Engineer: The binder covers a largely helical, tyrosine-rich surface of a Fur family transcriptional regulator from Enterobacterales, reaching onto the neighbouring strands. The target sequence is MSNSPYSLSTRDTALSSADCSGLRDLIESNKIRITPLRERVFNFVSNAKEKGISAYQILELMKKYNPNTKPATVYRSLYYLQQAGIIEKLECCSKFIKKNNLSSDVVTLFLICTNCGTIIQHTDHHIHTYIVNKAKDYDCALQNKGIEVKVICPECRGRV

The starting design, a 70-residue minibinder, is GLKVLSDAEMQAAMANYARTITGIKRDYHREKGGLSPAEQEAEVQKTLKELMAEFEAMLDAHNAEARRQQ

A model of the two together, with the target as the first chain:
């Protein structure tokens, strides 16, 4: 059975931290050398604050500066910013958000309001440790850097 | 110093890049609209082919430079 060259059907089982060290160096080198385009994309994500921003919305903003901006320019920028750990893509709403805590040691809990889309970020060592240990109980390794939880935010809960 | 990426690290990097780009592009087309599902998939595959070739070349260039430094 042949895999498509672009398929992710073949999943490499747990690579150790040592196996990934060269990849981290590559990403960190690119992160240190912030291009004007990457900086502009980051600023759009940062300015979206707790609402986040989609790749489509970012491209529309980029076109105001350069009407010929290609979507792929945005995709590459978002990839590198996400790999650098300074933004996160929220799968439930397809938005990017600037991470408040840049530590890679603790998973981020994203509380996403189903009514208004406001995103609350929280890190908690107890929750992180519990989830990591539960995964280990099943001989699993936690891969998530963020966990998305649907909520009703304080503002929406107070609305009459 | 730069480290040479192993074949396993190359495969992992390529897979992660492909998944990330595919996800972003599918979400982009869902929001933009105007394409049938078949047209959306065709655009995803076209973009992925181009960006994957570019990304692999970048990883190869990284390894070539890392080997020169060793």
């Amino acid at each position: 059975m042949s895999n498509s060259p672009y398929s992710l059907s073949t999943r490499d089982t747990a690579l150790s931290s040592a196996d990934c060290s060269g990849l981290r160096d590559l990403i960190e080198s690119n992160k240190i050398r912030i291009t004007p385009l990457r900086e502009r994309v980051f600023n759009f994500v940062s300015n979206a604050k707790e609402k986040g921003i989609s790749a489509y919305q970012i491209l529309e903003l980029m076109k105001k500066y350069n009407p010929n901006t290609k979507p792929a320019t945005v995709y590459r920028s978002l990839y590198y910013l996400q790999q650098a750990g300074i933004i996160e893509k929220l799968e439930c709403c397809s938005k990017f958000i600037k991470k408040n805590n840049l530590s890679s040691d603790v998973v981020t809990l994203f509380l996403i309001c189903t009514n208004c889309g406001t995103i609350i970020q929280h890190t908690d060592h107890h929750i992180h440790t519990y989830i990591v240990n539960k995964a280990k109980d099943y001989d699993c390794a936690l891969q998530n850097k963020g966990i998305e939880v649907k909520v009703i935010c304080p503002e929406c809960r107070g609305r009459v | 110093g730069l480290k040479v990426l192993s074949d396993a690290e190359m495969q992992a990097a390529m897979a992660n890049y492909a998944r990330t780009i595919t996800g972003i592009k599918r979400d982009y087309h869902r929001e933009k609209g105007g394409l049938s599902p078949a047209e959306q998939e065709a655009e995803v595959q076209k973009t992925l082919k181009e960006l994957m070739a570019e990304f692999e070349a970048m990883l190869d260039a990284h390894n070539a430079e890392a080997r020169r430094q060793q």

Analyst: The binder lays two helices across that surface, around the target's Tyr56, Tyr75 and Tyr79. Every structure and binding outcome here comes from computation, not measurement.

Engineer: The first round changes the binder's Arg19 to Ile and Leu51 to Pro. What's the predicted effect on binding?

Analyst: Negative, strongly. Arg19, in the first helix, only grazes the target's Leu8, while Leu51, in the second, rests against its Ala72 and Arg76. The variant has no reliable placement on the target. Proline probably disrupts the helix, though the pair can't be separated.

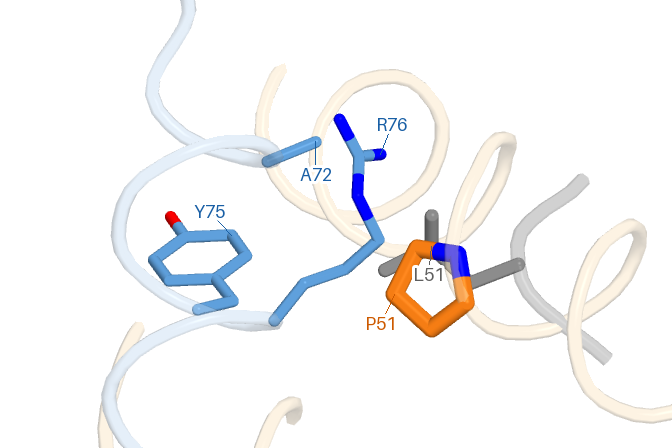
Leu51 to Pro, overlaid on the earlier pose near Ala72, Tyr75 and Arg76, with the old side chain gray, the new orange and target residues blue. Here and below, any dashes link polar atoms that lie close in one sampled model; the text counts only contacts that most of the models share.

Engineer: Does changing Glu9 to Val and Lys49 to Phe reduce predicted binding?

Analyst: Yes, sharply, and the binder's position becomes uncertain. In the starting design, Glu9 in the first helix meets the target's Asp19, and Lys49 in the second brushes its Tyr6. Both substitutions trade charge for hydrophobic surface, but those modest contacts don't explain so large a drop.

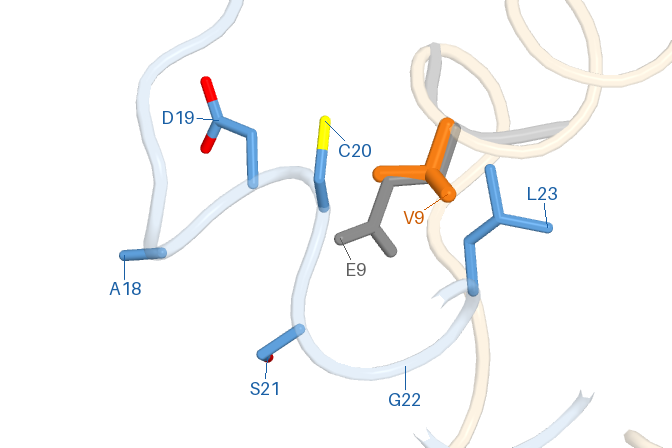
Glu9 to Val, overlaid on the earlier pose beside target residues Ala18 through Leu23.

Engineer: How's binding affected by Asn16 to Tyr with Glu54 to Leu?

Analyst: Very negatively, in the prediction. Asn16 hydrogen-bonds to the target's Gln83, and Glu54 forms a salt bridge with its Arg76. Leucine can't pair with that charge, and tyrosine is much bulkier than asparagine. Either might be why no dependable complex emerges.

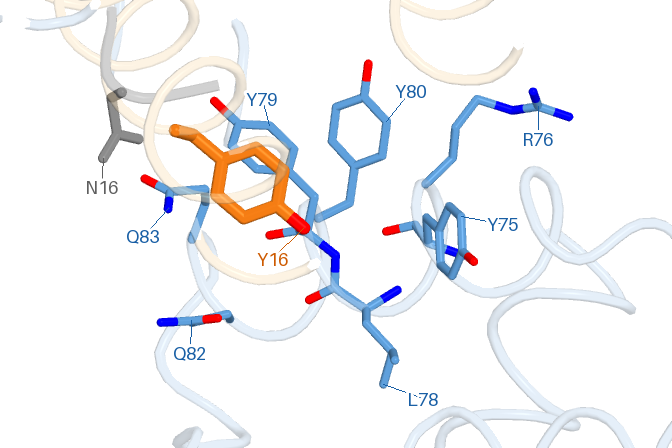
Asn16 to Tyr, overlaid on the earlier pose near the target's Tyr79, Gln82 and Gln83.

Engineer: What's the predicted effect of Leu51 to Tyr alone?

Analyst: Strongly negative. Leucine fits against the target's Ala72 and Arg76, whereas the tyrosine variant finds no convincing pose. I infer that this spot lacks room for a large ring. The starting design remains our working design.

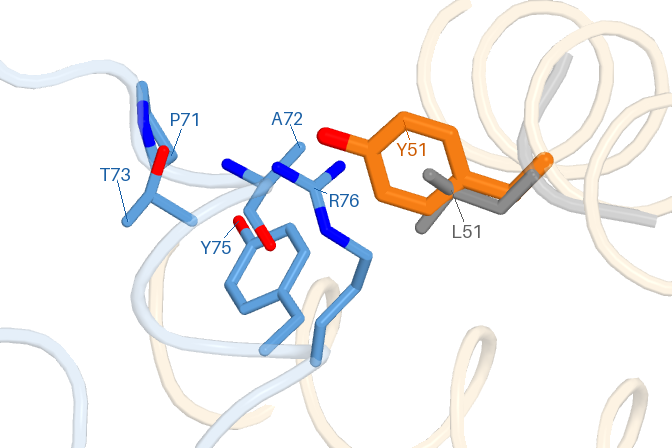
Leu51 to Tyr, overlaid on the earlier pose near the target's Ala72, Tyr75 and Arg76.

Engineer: Does Gly1 to Pro reduce binding?

Analyst: No, predicted binding holds. Glycine at the binder's tip skims the target's Asp25, and proline makes no lasting contact. That end seems to contribute little, and Gly1 stays.

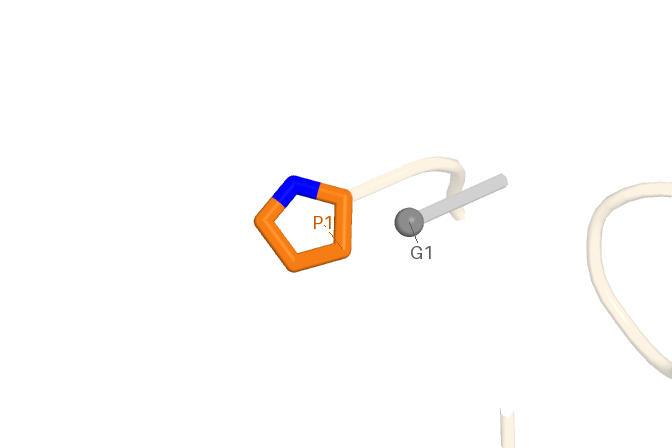
Gly1 to Pro, with no target residue close enough to draw.

Engineer: How's binding affected by Tyr28 to Phe with Leu48 to Gln?

Analyst: Positively, by prediction, and this becomes the working design. Phe28, in the first helix, keeps tyrosine's contacts with the target's Tyr56, Leu59, Pro71 and Tyr75 and adds Ala55. A ring without a hydroxyl may suit that hydrophobic pocket better. Gln48, in the second helix, gives up leucine's contact with the target's Tyr6. The binder's Lys3, Ala13 and Thr47 also lose contacts with Ser21, Leu23 and Tyr75, respectively. Neither substitution can take the credit alone.

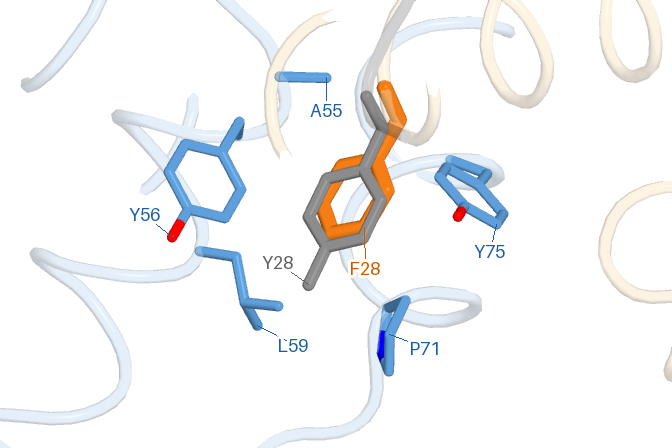
Tyr28 to Phe among the target's Ala55, Tyr56, Leu59, Pro71 and Tyr75.

Engineer: What's the effect of Ala18 to Ser with Thr20 to Ile?

Analyst: Positive, as modelled, so both carry forward. Both are in the first helix, where position 18 has no consistent target contact before or after. Position 20 lies against the target's Tyr79 either way, and isoleucine offers that ring more hydrocarbon surface. That's a plausible cause, though it isn't isolated.

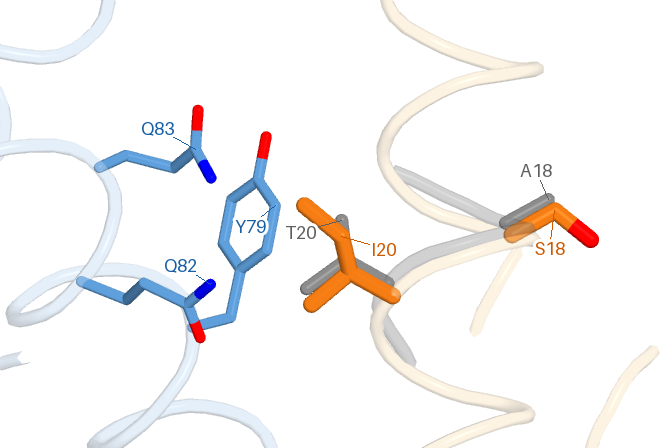
Thr20 to Ile and Ala18 to Ser, with the target's Tyr79, Gln82 and Gln83.

Engineer: Does Lys25 to Ala reduce binding?

Analyst: No, it increases predicted binding and joins the working design. Alanine still touches the target's Tyr75 from the first helix. On the second, Thr47 gains contacts with the target's Ala72 and Tyr75, and Leu51 with Ala72, while Met58 loses Tyr80. Removing the long side chain may let the helices settle more snugly around Tyr75.

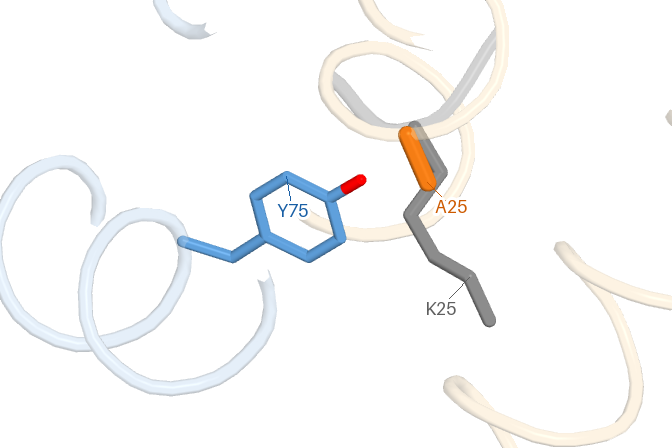
Lys25 to Ala beside the target's Tyr75.

Engineer: How's binding affected by Glu9 to Asn with Phe28 to Leu?

Analyst: It isn't, really, in the prediction. Glu9 now rests against the target's Cys20, while asparagine only brushes Ala18, Asp19 and Ser21. Leu28 keeps the pocket contacts except Pro71, suggesting that a nonaromatic hydrophobic residue can serve. The binder's Gly23 loses its backbone hydrogen bond to the target's Lys89, and Thr47 loses Ala72. Neither substitution is kept.

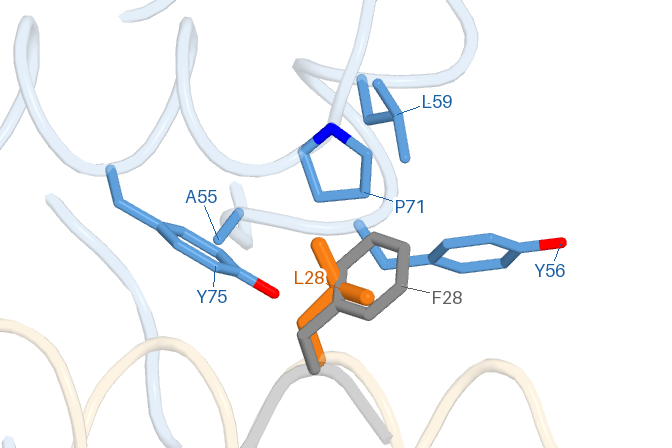
Phe28 to Leu among the target's Ala55, Tyr56, Leu59, Pro71 and Tyr75.

Engineer: What's the predicted effect of Gly23 to Arg with Glu54 to Arg?

Analyst: Heavily negative, with no trustworthy placement of the binder. In the working design, Gly23 bonds through its backbone to the target's Lys89, and Glu54 pairs with its Arg76. Each new arginine would bring positive charge near a positive target residue, so repulsion at either site is plausible.

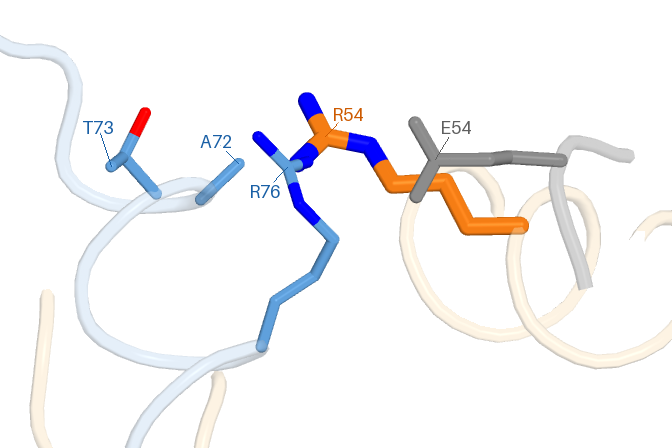
Glu54 to Arg, overlaid on the earlier pose near the target's Ala72, Thr73 and Arg76.

Engineer: Does Gly23 to Ala reduce binding?

Analyst: No, it's predicted to hold. The backbone hydrogen bond to the target's Lys89 fades to a glancing contact, while the binder's Ile24 now reaches that lysine. The bond looks dispensable here, but without a gain, glycine stays.

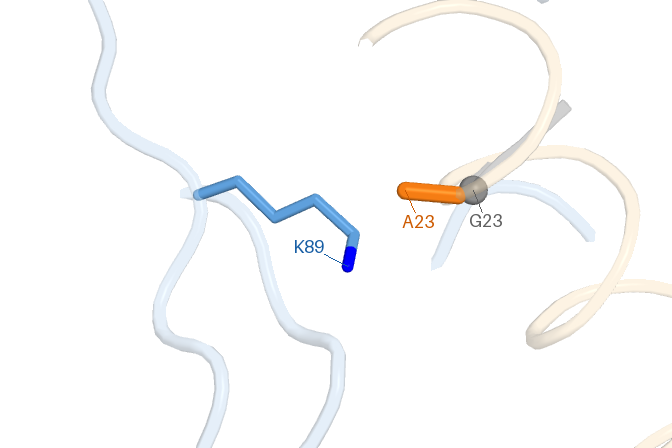
Gly23 to Ala beside the target's Lys89.

Engineer: How's binding affected by Ala25 to Asn with Asp27 to Glu?

Analyst: Negatively, by prediction, so both are dropped. Asn25 keeps touching the target's Tyr75 and adds a hydrogen bond to it. Glu27, also in the first helix, retains aspartate's hydrogen bond to the target's Ser94 and escapes the like charge of Glu91, but loses the salt bridge to Lys89. Gly23 loses its bond to that lysine too. Poorer pairing there or crowding at position 25 could be responsible.

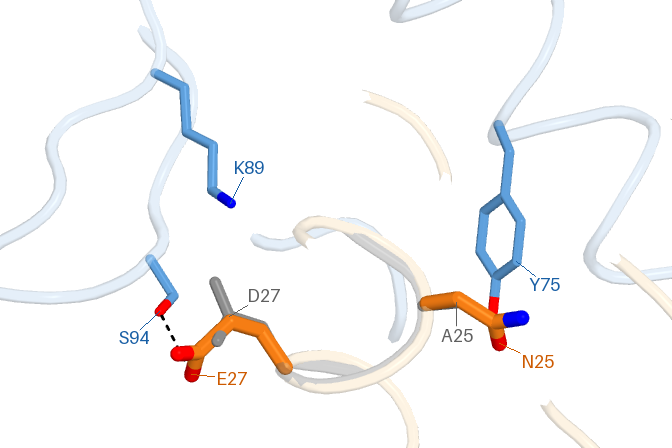
Asp27 to Glu and Ala25 to Asn, with the target's Tyr75, Lys89 and Ser94.

Engineer: What's the predicted effect of Glu9 to Asp?

Analyst: Neutral. The shorter side chain keeps its charge but hardly reaches the target's Cys20, which suggests that this contact matters little. Glu9 stays.

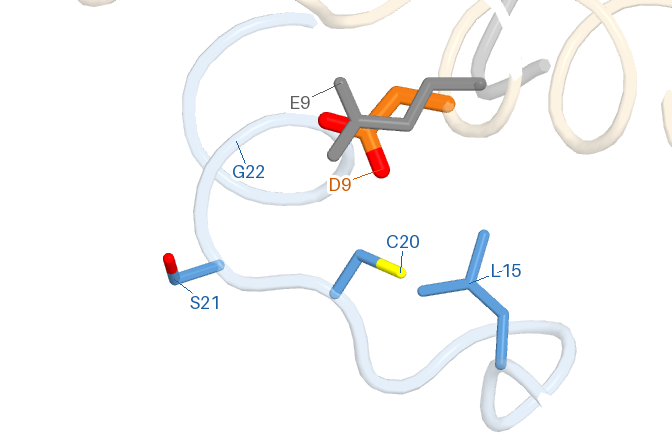
Glu9 to Asp near the target's Leu15, Cys20, Ser21 and Gly22.

Engineer: Does Ala25 to Tyr reduce binding?

Analyst: Yes, the predicted loss is large. Tyrosine still contacts the target's Tyr75, and the binder's Ile21 and Met58 gain Tyr79 and Tyr80, respectively, but Thr47 loses Ala72. Bulk here probably shifts how the helices sit. That would fit alanine also doing better than lysine and the asparagine-containing variant, so Ala25 stays.

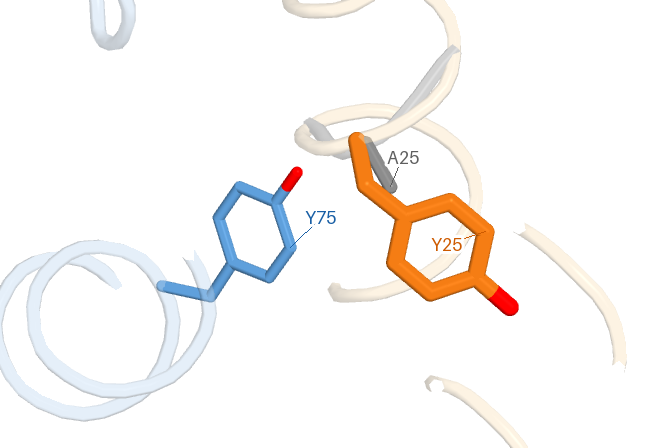
Ala25 to Tyr beside the target's Tyr75.

Engineer: How's binding affected by Tyr17 to His with Lys32 to Arg?

Analyst: Negatively, as computed, and neither is kept. These first-helix positions retain their target partners, Tyr79 for position 17 and Tyr56 for position 32. Again Met58 gains Tyr80 and Thr47 loses Ala72. Histidine's smaller, more polar ring may cover Tyr79 less well, but the contacts don't settle the cause.

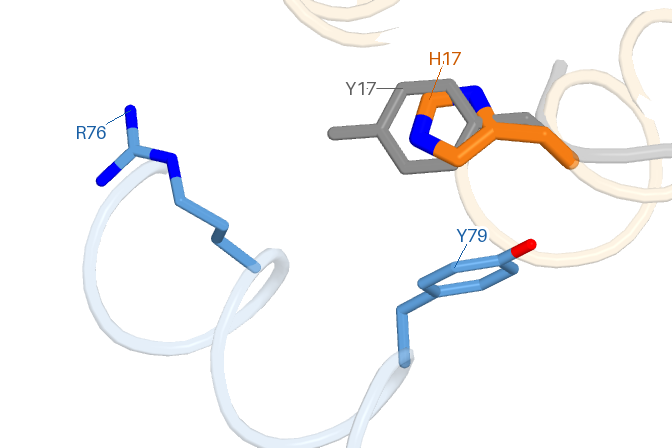
Tyr17 to His near the target's Arg76 and Tyr79.

Engineer: What's the predicted effect of Leu51 to Asn?

Analyst: Negative. Leucine now touches the target's Ala72, Tyr75 and Arg76. Asparagine keeps only Arg76, though it adds a hydrogen bond there, and Thr47 loses Ala72. The bond apparently can't replace hydrophobic packing. Taken with the tyrosine and proline variants, this suggests a need for a medium-sized, nonpolar residue comfortable in a helix. Leu51 stays.

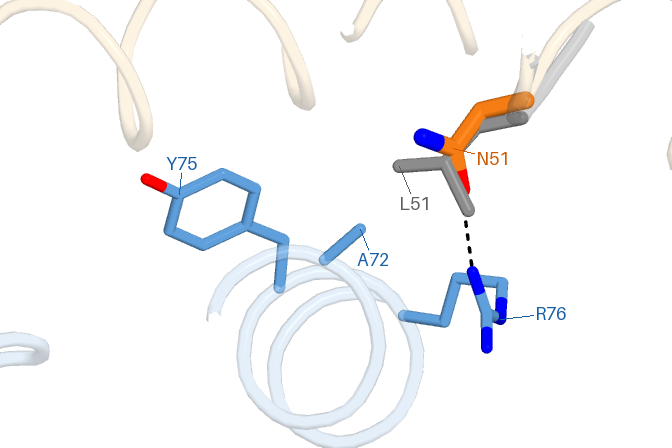
Leu51 to Asn near the target's Ala72, Tyr75 and Arg76.

Engineer: Which design comes out best overall?

Analyst: The working design carrying Ala18 to Ser, Thr20 to Ile, Lys25 to Ala, Tyr28 to Phe and Leu48 to Gln. It's predicted to bind far better than the start, with a confidently modelled interface. Its sequence is GLKVLSDAEMQAAMANYSRIITGIARDFHREKGGLSPAEQEAEVQKTQKELMAEFEAMLDAHNAEARRQQ

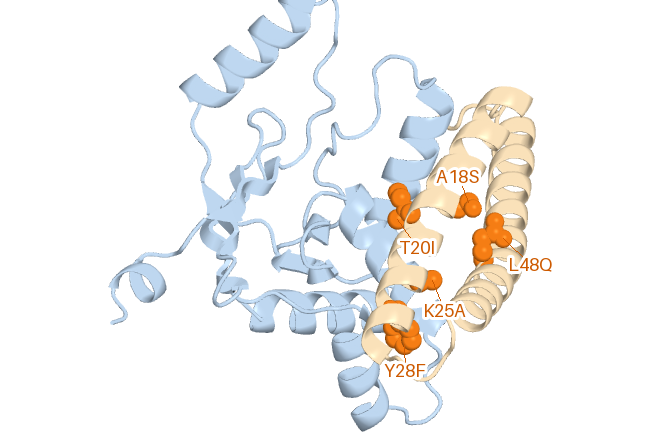
The final complex, with the target pale blue, the binder pale orange and side chains that differ from the start as orange spheres.

Engineer: So what does this target want from a binder?

Analyst: The predictions favor hydrophobic coverage of its tyrosines. The binder's Phe28 fills the pocket between the target's Tyr56 and Tyr75, where leucine also seems tolerated. Ile24 meets the target's Tyr75, Leu78 and Phe96, while Tyr17, Ile20 and Phe55 surround its Tyr79. Farther along, Met58, Leu59 and His62 cover the target's Leu26. The clearest preferences, backed by single substitutions, are a small side chain at binder position 25 and leucine at 51.

Around that core, the predictions favor keeping the binder's Asp27 opposite Lys89 and Glu54 opposite Arg76, although that evidence comes from paired substitutions. They argue against large rings at 25 or 51, probably against proline within the helix or positive charges facing Lys89 and Arg76, and against trading a snug hydrophobic fit for a hydrogen bond.